# Nanobody mutations against a RelE family toxin

The target is a type II toxin-antitoxin system RelE family toxin from Sorangiineae bacterium MSr11954.

Target sequence: MLYSIEYTTHALKFLQALPRETGEVLFDAIERLVDNPKRKGSVRRGNTPSTFYVRVEARDQRYRVSYEIREQRLVIIVLKVNEARVRRRQ

Starting nanobody, numbered sequentially along the chain: QVQLVESGGGSVQAGGSLRLSCAASGNISKIKIVGWFRQAPGKEREGVAALNIRIGLTYYADSVKGRFTVSLDNAKNTVYLQMNSLKPEDTALYYCAASGYFNFNVTVDPSDYDYWGQGTQVTVSA

The two are predicted to dock like this:
């Protein structure tokens, strides 16, 4: 099944502010969800069964793309994108 | 490889209309943005209109807002520029261009465009 992708205003504004090369990496990662919205590396988020995120690395920065799968509509909604915190040593 | 072929140019009196077409062929799955540019004699090439076909954002130059409309027919892989209320200052060689570079914006920077048509002349007489 092929899903369509929608963006919230919040997510789109973040993505529009990215450097061009970083935006290309994130676009490619989001587009791969069309074929496989629960691909390897997708993490179910919280206690909702339909909300997920994937981590995407671009250059030396890490991003989290949070999205919702609306299976009955065959739609992926990109809810937000944020820069993931640099993992600190424990 | 992407090929772009413009058509629909010509001569028209001021106040008239023209619709330019840009037929895309080849490996068009890479195209994310389509833009229309124009260059009048003695002037720099300028962006006229653009469409990010993945997210639906459009751009129009201030000089053409409300008069020109860009649209896409996915079934025909054709982008249109409807030009209404034409003025002599719209006289130029019009280019269709496409970008394979992804971004979440619409751009009118010619350096962001990988593929270019040959251009079609639009002449608007007073």
């Amino acid at each position: 099944m092929l899903y369509s992708i929608e963006y919230t205003t919040h997510a789109l504004k973040f993505l529009q502010a990215l450097p061009r090369e970083t935006g290309e990496v994130l676009f490619d990662a989001i587009e791969r969800l069309v074929d496989n919205p629960k691909r390897k590396g997708s993490v179910r988020r919280g206690n909702t069964p339909s909300t997920f995120y994937v981590r995407v690395e671009a250059r030396d920065q890490r991003y989290r793309v949070s999205y919702e799968i609306r299976e009955q509509r065959l739609v992926i909604i990109v809810l937000k994108v944020n820069e993931a915190r640099v993992r600190r040593r424990q | 490889q992407v090929q772009l072929v413009e058509s629909g140019g010509g001569s028209v009196q001021a106040g008239g209309s023209l619709r330019l077409s840009c037929a895309a062929s080849g490996n068009i799955s890479k195209i994310k943005i389509v833009g229309w540019f124009r260059q009048a004699p003695g002037k720099e090439r300028e962006g006229v209109a653009a469409l990010n076909i993945r997210i639906g954002l459009t751009y129009y130059a201030d000089s053409v807002k409300g008069r020109f409309t860009v649209s896409l027919d996915n079934a025909k892989n054709t982008v249109y520029l409807q030009m209404n209320s034409l003025k002599p200052e719209d006289t130029a060689l019009y280019y269709c261009a496409a970008s394979g570079y992804f971004n979440f914006n619409v751009t009118v920077d010619p350096s962001d465009y990988d593929y270019w048509g040959q251009g079609t002349q639009v002449t608007v007489s007073a």

All structures and outcomes below are computed predictions, and none has been checked by experiment.

## Trial 1: Y101P

Y101P is predicted to be very harmful, so the starting design remains the incumbent, the best design so far. Y101, in the binder's CDR3, only grazes target R20 and E24, yet the proline variant cannot be placed reliably. Proline restricts the backbone and may distort the loop.

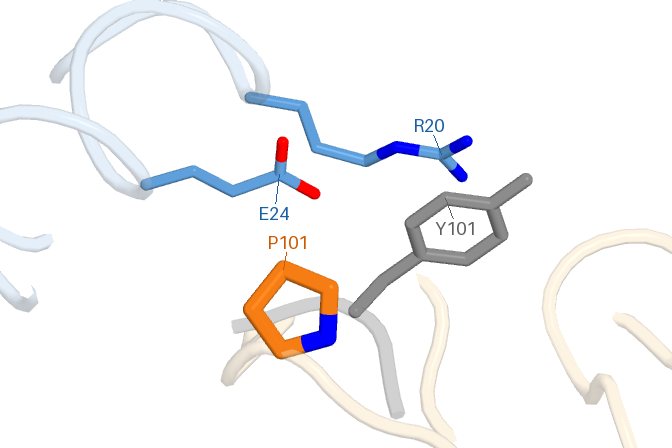
Y101P overlaid on the earlier pose, with the old side chain gray, the new one orange and target R20 and E24 blue. The close-ups each come from a single predicted structure, whose polar contacts are dashed; the text goes by what most predictions agree on, which may be fewer bonds.

## Trial 2: R54G+N105D

The R54G+N105D variant is expected to be a much weaker binder. In the incumbent, CDR2 residue R54 lies against target F27 and forms a salt bridge with E31, while CDR3 residue N105 hydrogen-bonds to the backbone of target Q16. Glycine removes one side chain and aspartate strips the other of its hydrogen-bond donor. No dependable pose emerges, and either mutation could be responsible.

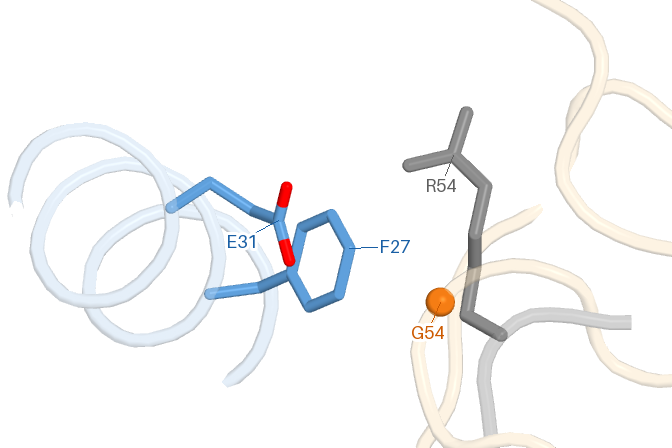
R54G beside target F27 and E31.

## Trial 3: Y101W+N105L

Y101W+N105L is also predicted to do great harm. Tryptophan adds bulk near target R20 and E24, and leucine cannot reproduce the side-chain hydrogen bond to target Q16. The binding mode becomes uncertain, and the two effects cannot be separated.

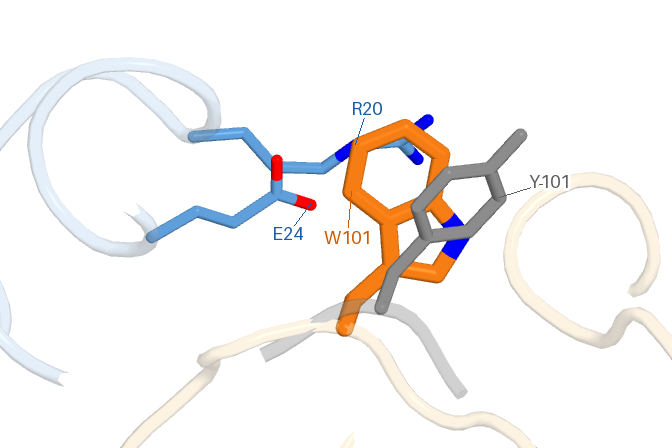
Y101W overlaid on the earlier pose near target R20 and E24.

## Trial 4: F102K+D112S

With F102K+D112S, both in CDR3, a far weaker binder is expected. F102 lightly brushes target R20 and E24, and D112 forms a salt bridge with that arginine. Adding a positive charge and removing a negative one near R20 may be unfavorable, but there is no trustworthy pose to confirm this.

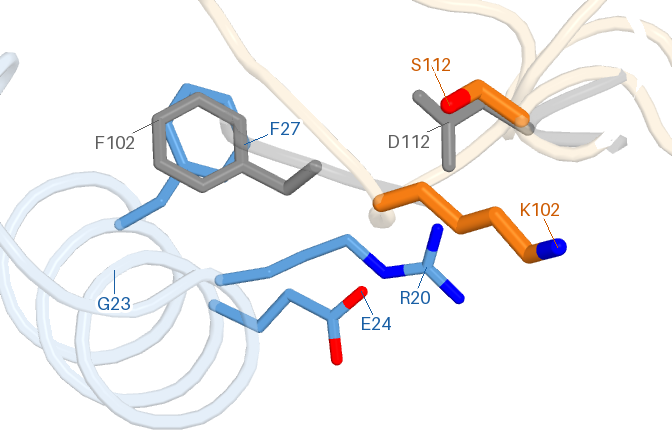
F102K+D112S overlaid on the earlier pose, with target R20, G23, E24 and F27.

## Trial 5: D112E

D112E is predicted to be helpful and enters the incumbent. Glutamate keeps the negative charge on a longer side chain, but in this model it trades the salt bridge with target R20 for no persistent contact. The contacts do not explain the gain.

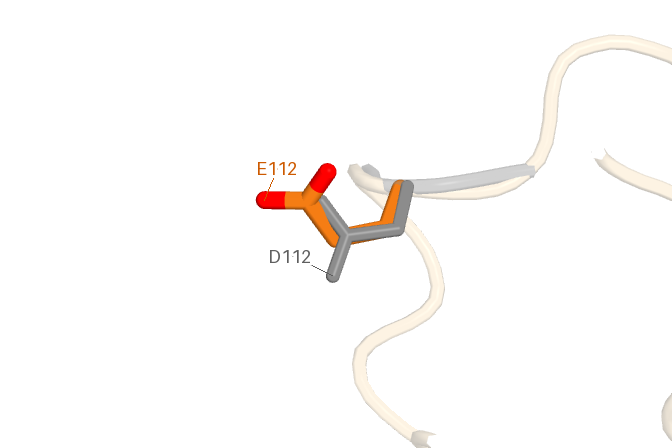
D112E, with the old binder laid onto the new pose and no target residue close enough to draw.

## Trial 6: K32Y+F104Y

K32Y+F104Y is expected to give a much weaker binder. K32, in CDR1, rests on target F27. F104, in CDR3, sits among target Y7, L12, L15, G23, L26 and F27, and its backbone hydrogen-bonds to Q16. An added hydroxyl may fit poorly in this largely nonpolar pocket, although the variant's placement is unresolved and K32Y may contribute.

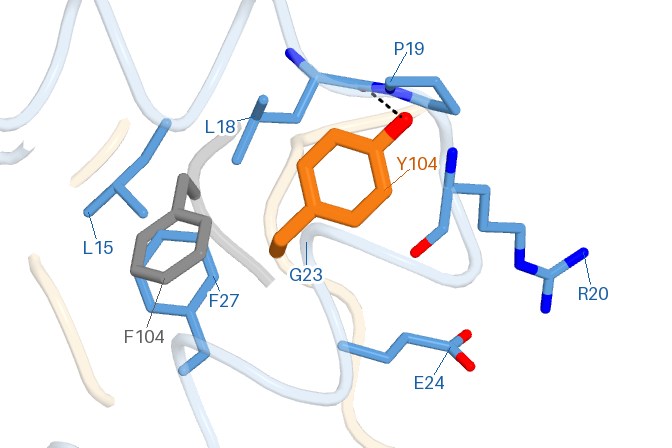
F104Y with nearby target residues, including L15, G23 and F27.

## Trial 7: R54I+N105L

Severe harm is predicted for R54I+N105L. Isoleucine cannot replace the salt bridge from R54 to target E31, and leucine removes a polar group near target Q16, which N105 only skims in this incumbent. No convincing complex forms in the model, and neither mutation can be singled out.

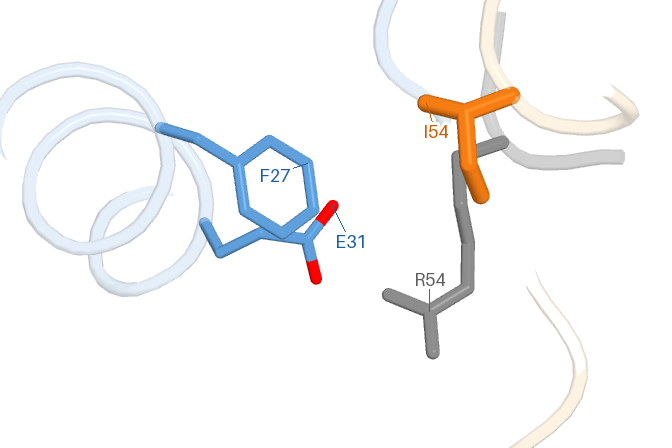
R54I beside target F27 and E31.

## Trial 8: L57V+G100F

L57V+G100F is expected to make a stronger binder, and both mutations are carried forward. In CDR2, L57 hardly reaches target Q16, whereas V57 packs against target L12, a good nonpolar match. Position 100, in CDR3, has no lasting target contact before or after.

Elsewhere, binder F102 gains contact with target F27, N103 meets target R20, and N105 regains its hydrogen bond to target Q16. Binder K32 and Y101 lose their packing on F27 and R20, respectively. F100 may reshape the loop, but credit belongs to the pair.

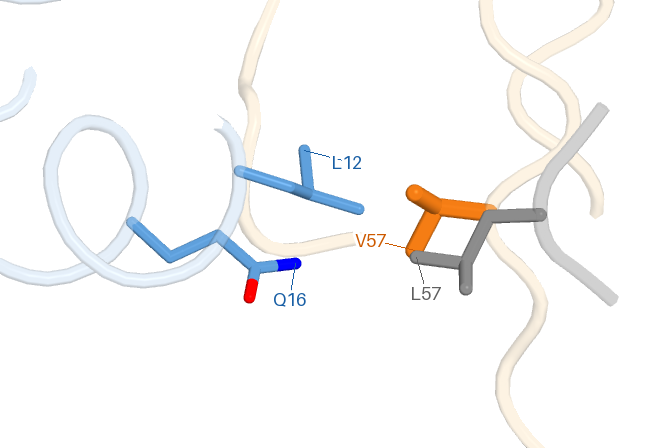
L57V beside target L12 and Q16.

## Trial 9: Y101R+N103S

Y101R+N103S is predicted to help, and both CDR3 mutations join the incumbent. Where Y101 had only a glancing contact with target R20, R101 lies along R20 and E24 and forms a salt bridge with E24. The smaller S103 largely gives up the contact N103 had with R20. The new charge pair plausibly outweighs having two arginines close together, although neither mutation is tried alone.

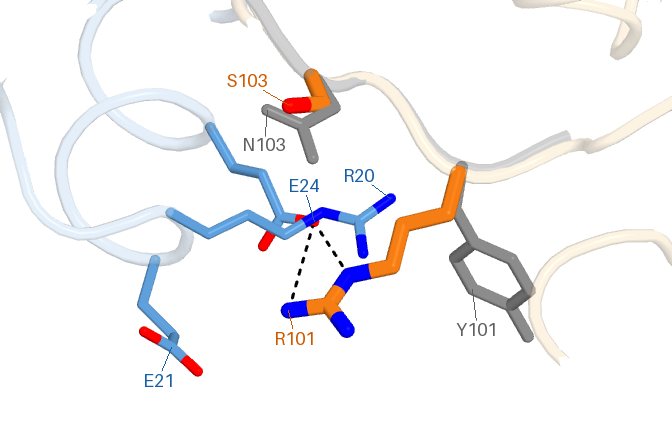
Y101R+N103S with target R20, E21 and E24.

## Trial 10: R54K+I55T

The CDR2 pair R54K+I55T is predicted to be very harmful. K54 preserves both the packing on target F27 and the salt bridge with E31. T55 touches target Y7, as I55 does, and adds L12, while binder K32 returns to F27. However, binder R101 no longer packs against target R20 or E24. Placing a polar threonine against nonpolar surface may also be costly.

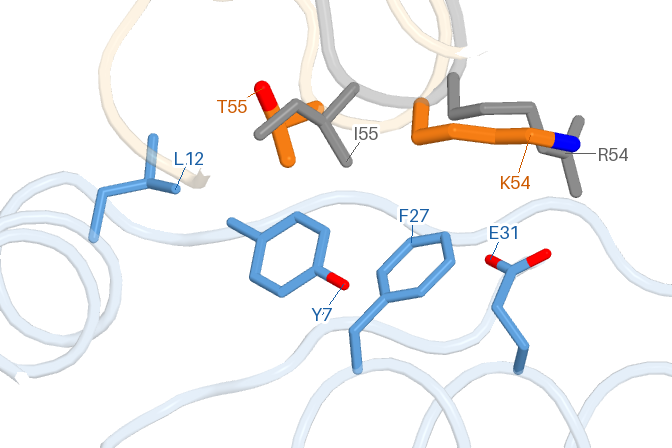
R54K+I55T with target Y7, L12, F27 and E31.

## Trial 11: K32L+N105L

A much weaker binder is expected from K32L+N105L. Position 32 loses its faint contact with target F27, and L105 stays against target Q16 without the hydrogen bond. Packing of binder R101 on target E24 and binder F104 on target L12 also disappears. Every variant replacing N105 fares badly, suggesting that its amide matters, but each carries a second mutation.

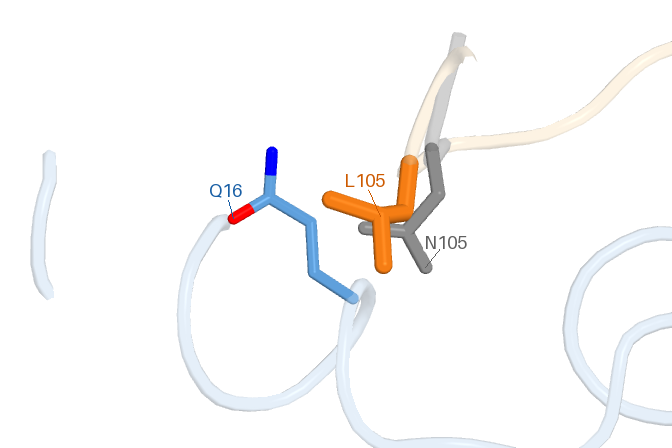
N105L beside target Q16.

## Trial 12: R54S+F102Y

R54S+F102Y is predicted to be harmful. S54 still touches target F27 but cannot form the salt bridge with E31. Y102 keeps contact with F27 and adds target E24 and D28, while losing the backbone hydrogen bond from F102 to target R20. Binder F104 gains target L26, but V57 leaves target L12 and R101 stops packing on E24. Either mutation could drive the decline.

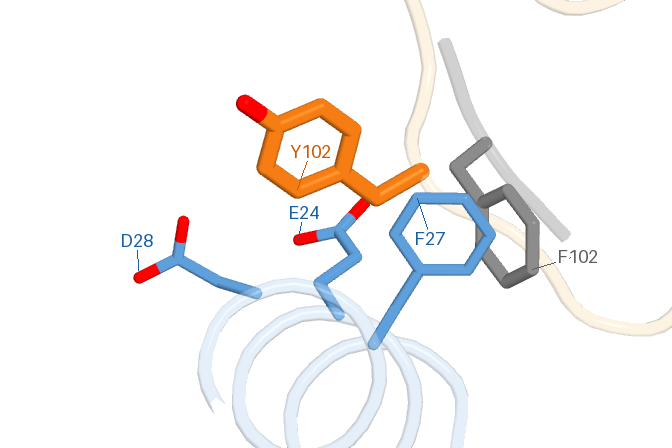
F102Y with target E24, F27 and D28.

## Trial 13: I55T

I55T alone is expected to yield a weaker binder. Threonine again touches target Y7 and L12, and binder K32 meets target F27, while R101 loses its packing on target E24. The added contacts bring no net benefit, which suggests that this site prefers the larger, fully nonpolar isoleucine.

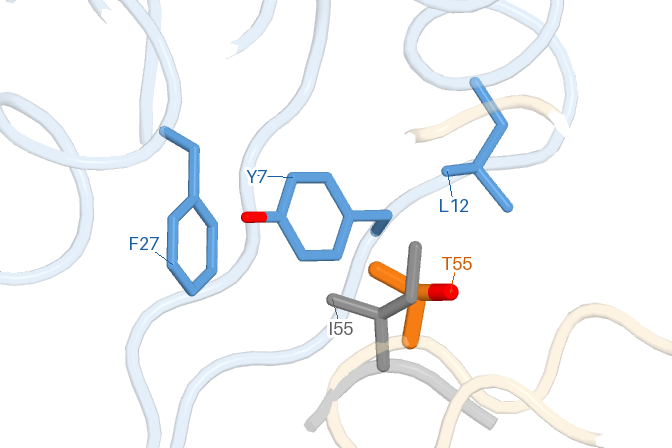
I55T with target Y7, L12 and F27.

## Trial 14: I28V+T107S

I28V+T107S is predicted to be harmless but no improvement, and it is not adopted. Each mutation trims a methyl group, in CDR1 and CDR3 respectively, at a position with no stable target contact before or after.

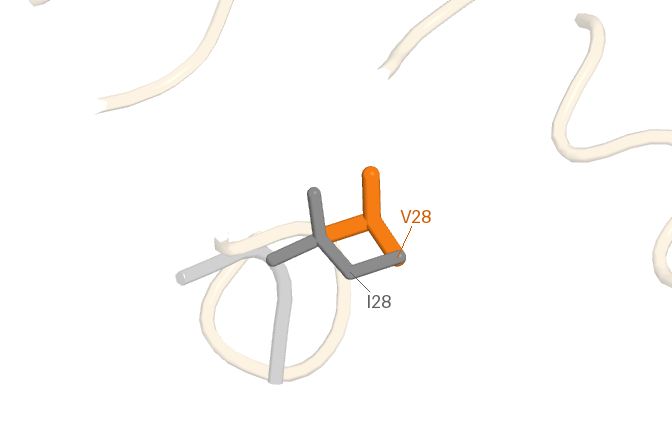
I28V, with no target residue close enough to draw.

## Trial 15: I28V+I55T

The I28V+I55T variant is expected to be a far weaker binder. V28 stays clear of the target, T55 contacts target Y7 and L12, and binder K32 meets F27. Binder R101 now loses its salt bridge with target E24 as well as its packing on R20 and E24. I55T is the likelier cause, though why the pair does worse than I55T alone is unclear.

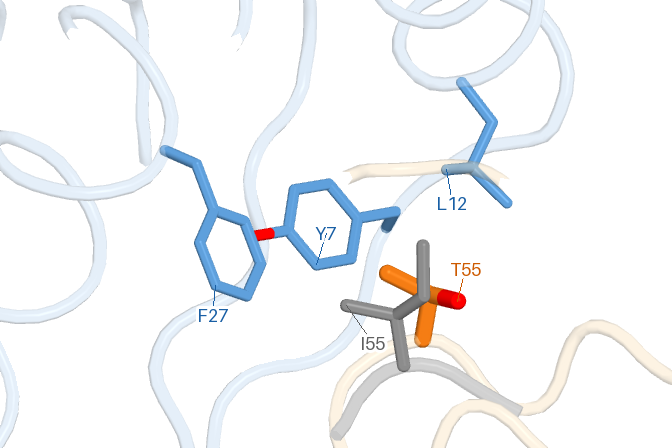
I55T with target Y7, L12 and F27.

## Trial 16: F104L

F104L is predicted to be highly harmful. In the incumbent, F104 contacts target Y7, L12, L15, Q16, G23 and F27. Leucine is also nonpolar, yet it leaves the model without a credible binding mode. Together with the tyrosine variant, this suggests that the pocket needs the size and flat, nonpolar ring of phenylalanine.

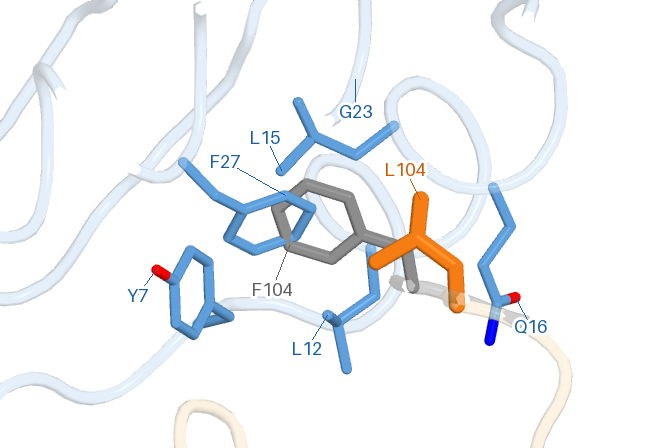
F104L among target Y7, L12, L15, Q16, G23 and F27.

## Trial 17: R54K

R54K is predicted to be harmless, and the incumbent is retained. Lysine stays against target F27, but this model lacks the salt bridge with E31 and the packing of binder R101 on target E24. Neither contact therefore seems essential by itself, and I55T becomes the main suspect in trial 10.

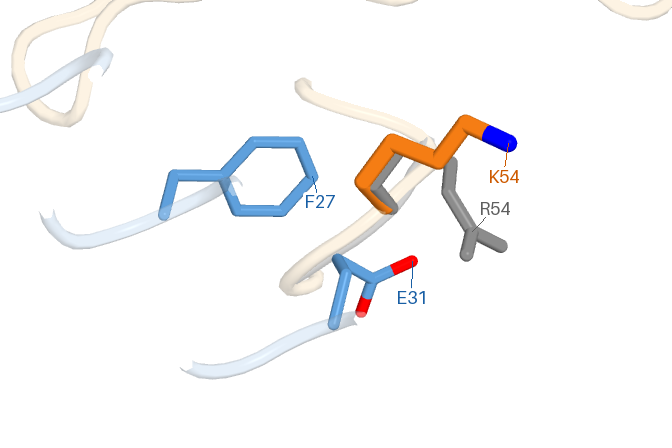
R54K beside target F27 and E31.

## Trial 18: T107S

T107S is expected to leave binding about the same and is not carried forward. Neither side chain holds a contact with the target. The result agrees with trial 14 and suggests that I28V is also close to neutral there.

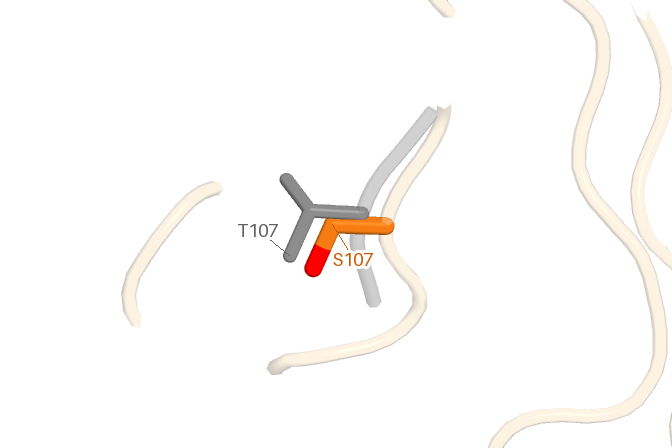
T107S, with no target residue close enough to draw.

## Trial 19: R101D+S103L

R101D+S103L is predicted to produce a much weaker binder. Aspartate replaces the salt-bridge partner of target E24 with a like charge, and leucine adds nonpolar bulk where S103 just brushes target R20. Repulsion from E24 is a plausible cause, but the pose is uncertain and the mutations are not separated.

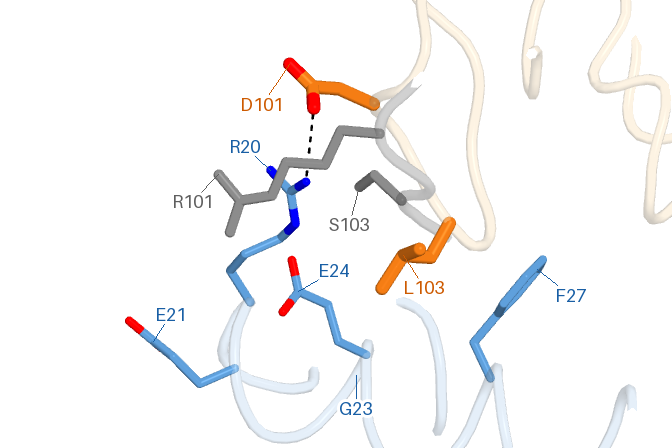
R101D+S103L with target R20, E21, G23, E24 and F27.

## The final design and what the target favors

The best design is the incumbent from trial 9, carrying L57V+G100F+Y101R+N103S+D112E. It is expected to be a much stronger binder than the start, and its interface is modelled with moderate confidence.

Final sequence: QVQLVESGGGSVQAGGSLRLSCAASGNISKIKIVGWFRQAPGKEREGVAALNIRIGVTYYADSVKGRFTVSLDNAKNTVYLQMNSLKPEDTALYYCAASFRFSFNVTVDPSEYDYWGQGTQVTVSA

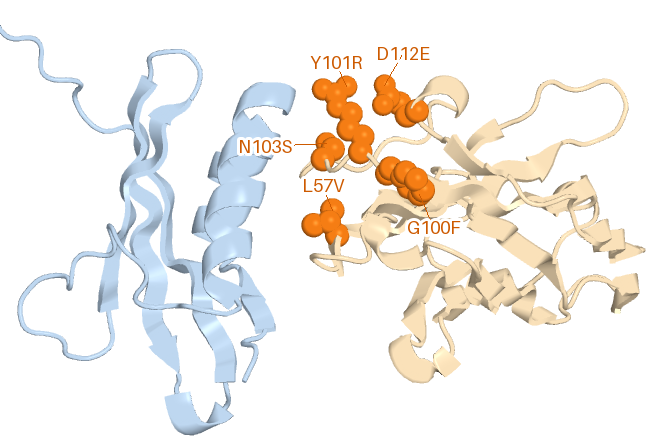
The final complex, with the target pale blue, the binder pale orange and side chains that differ from the start as orange spheres.

The predictions favor phenylalanine at binder position 104, filling the pocket between the target's strand residue Y7 and helical residues L12, L15, Q16, G23 and F27. Nonpolar side chains suit the surrounding surface: binder I55 on target Y7, V57 on L12 and F102 on F27. Hydrogen bonds link the binder's F104 backbone and N105 to target Q16, and its F102 backbone to target R20.

Complementary charges complete the modelled interface. Binder R101 pairs with target E24, and E112 pairs with target R20 in the final model, despite lacking that contact when introduced. Position 54 accepts arginine or lysine, both long and positive, beside target F27 and E31.

The clearest mutations to avoid are F104L, I55T and Y101P. Evidence from paired mutations also argues, less firmly, against tyrosine at 104, an acidic residue at 101, an uncharged residue at 54 and any loss of the N105 amide.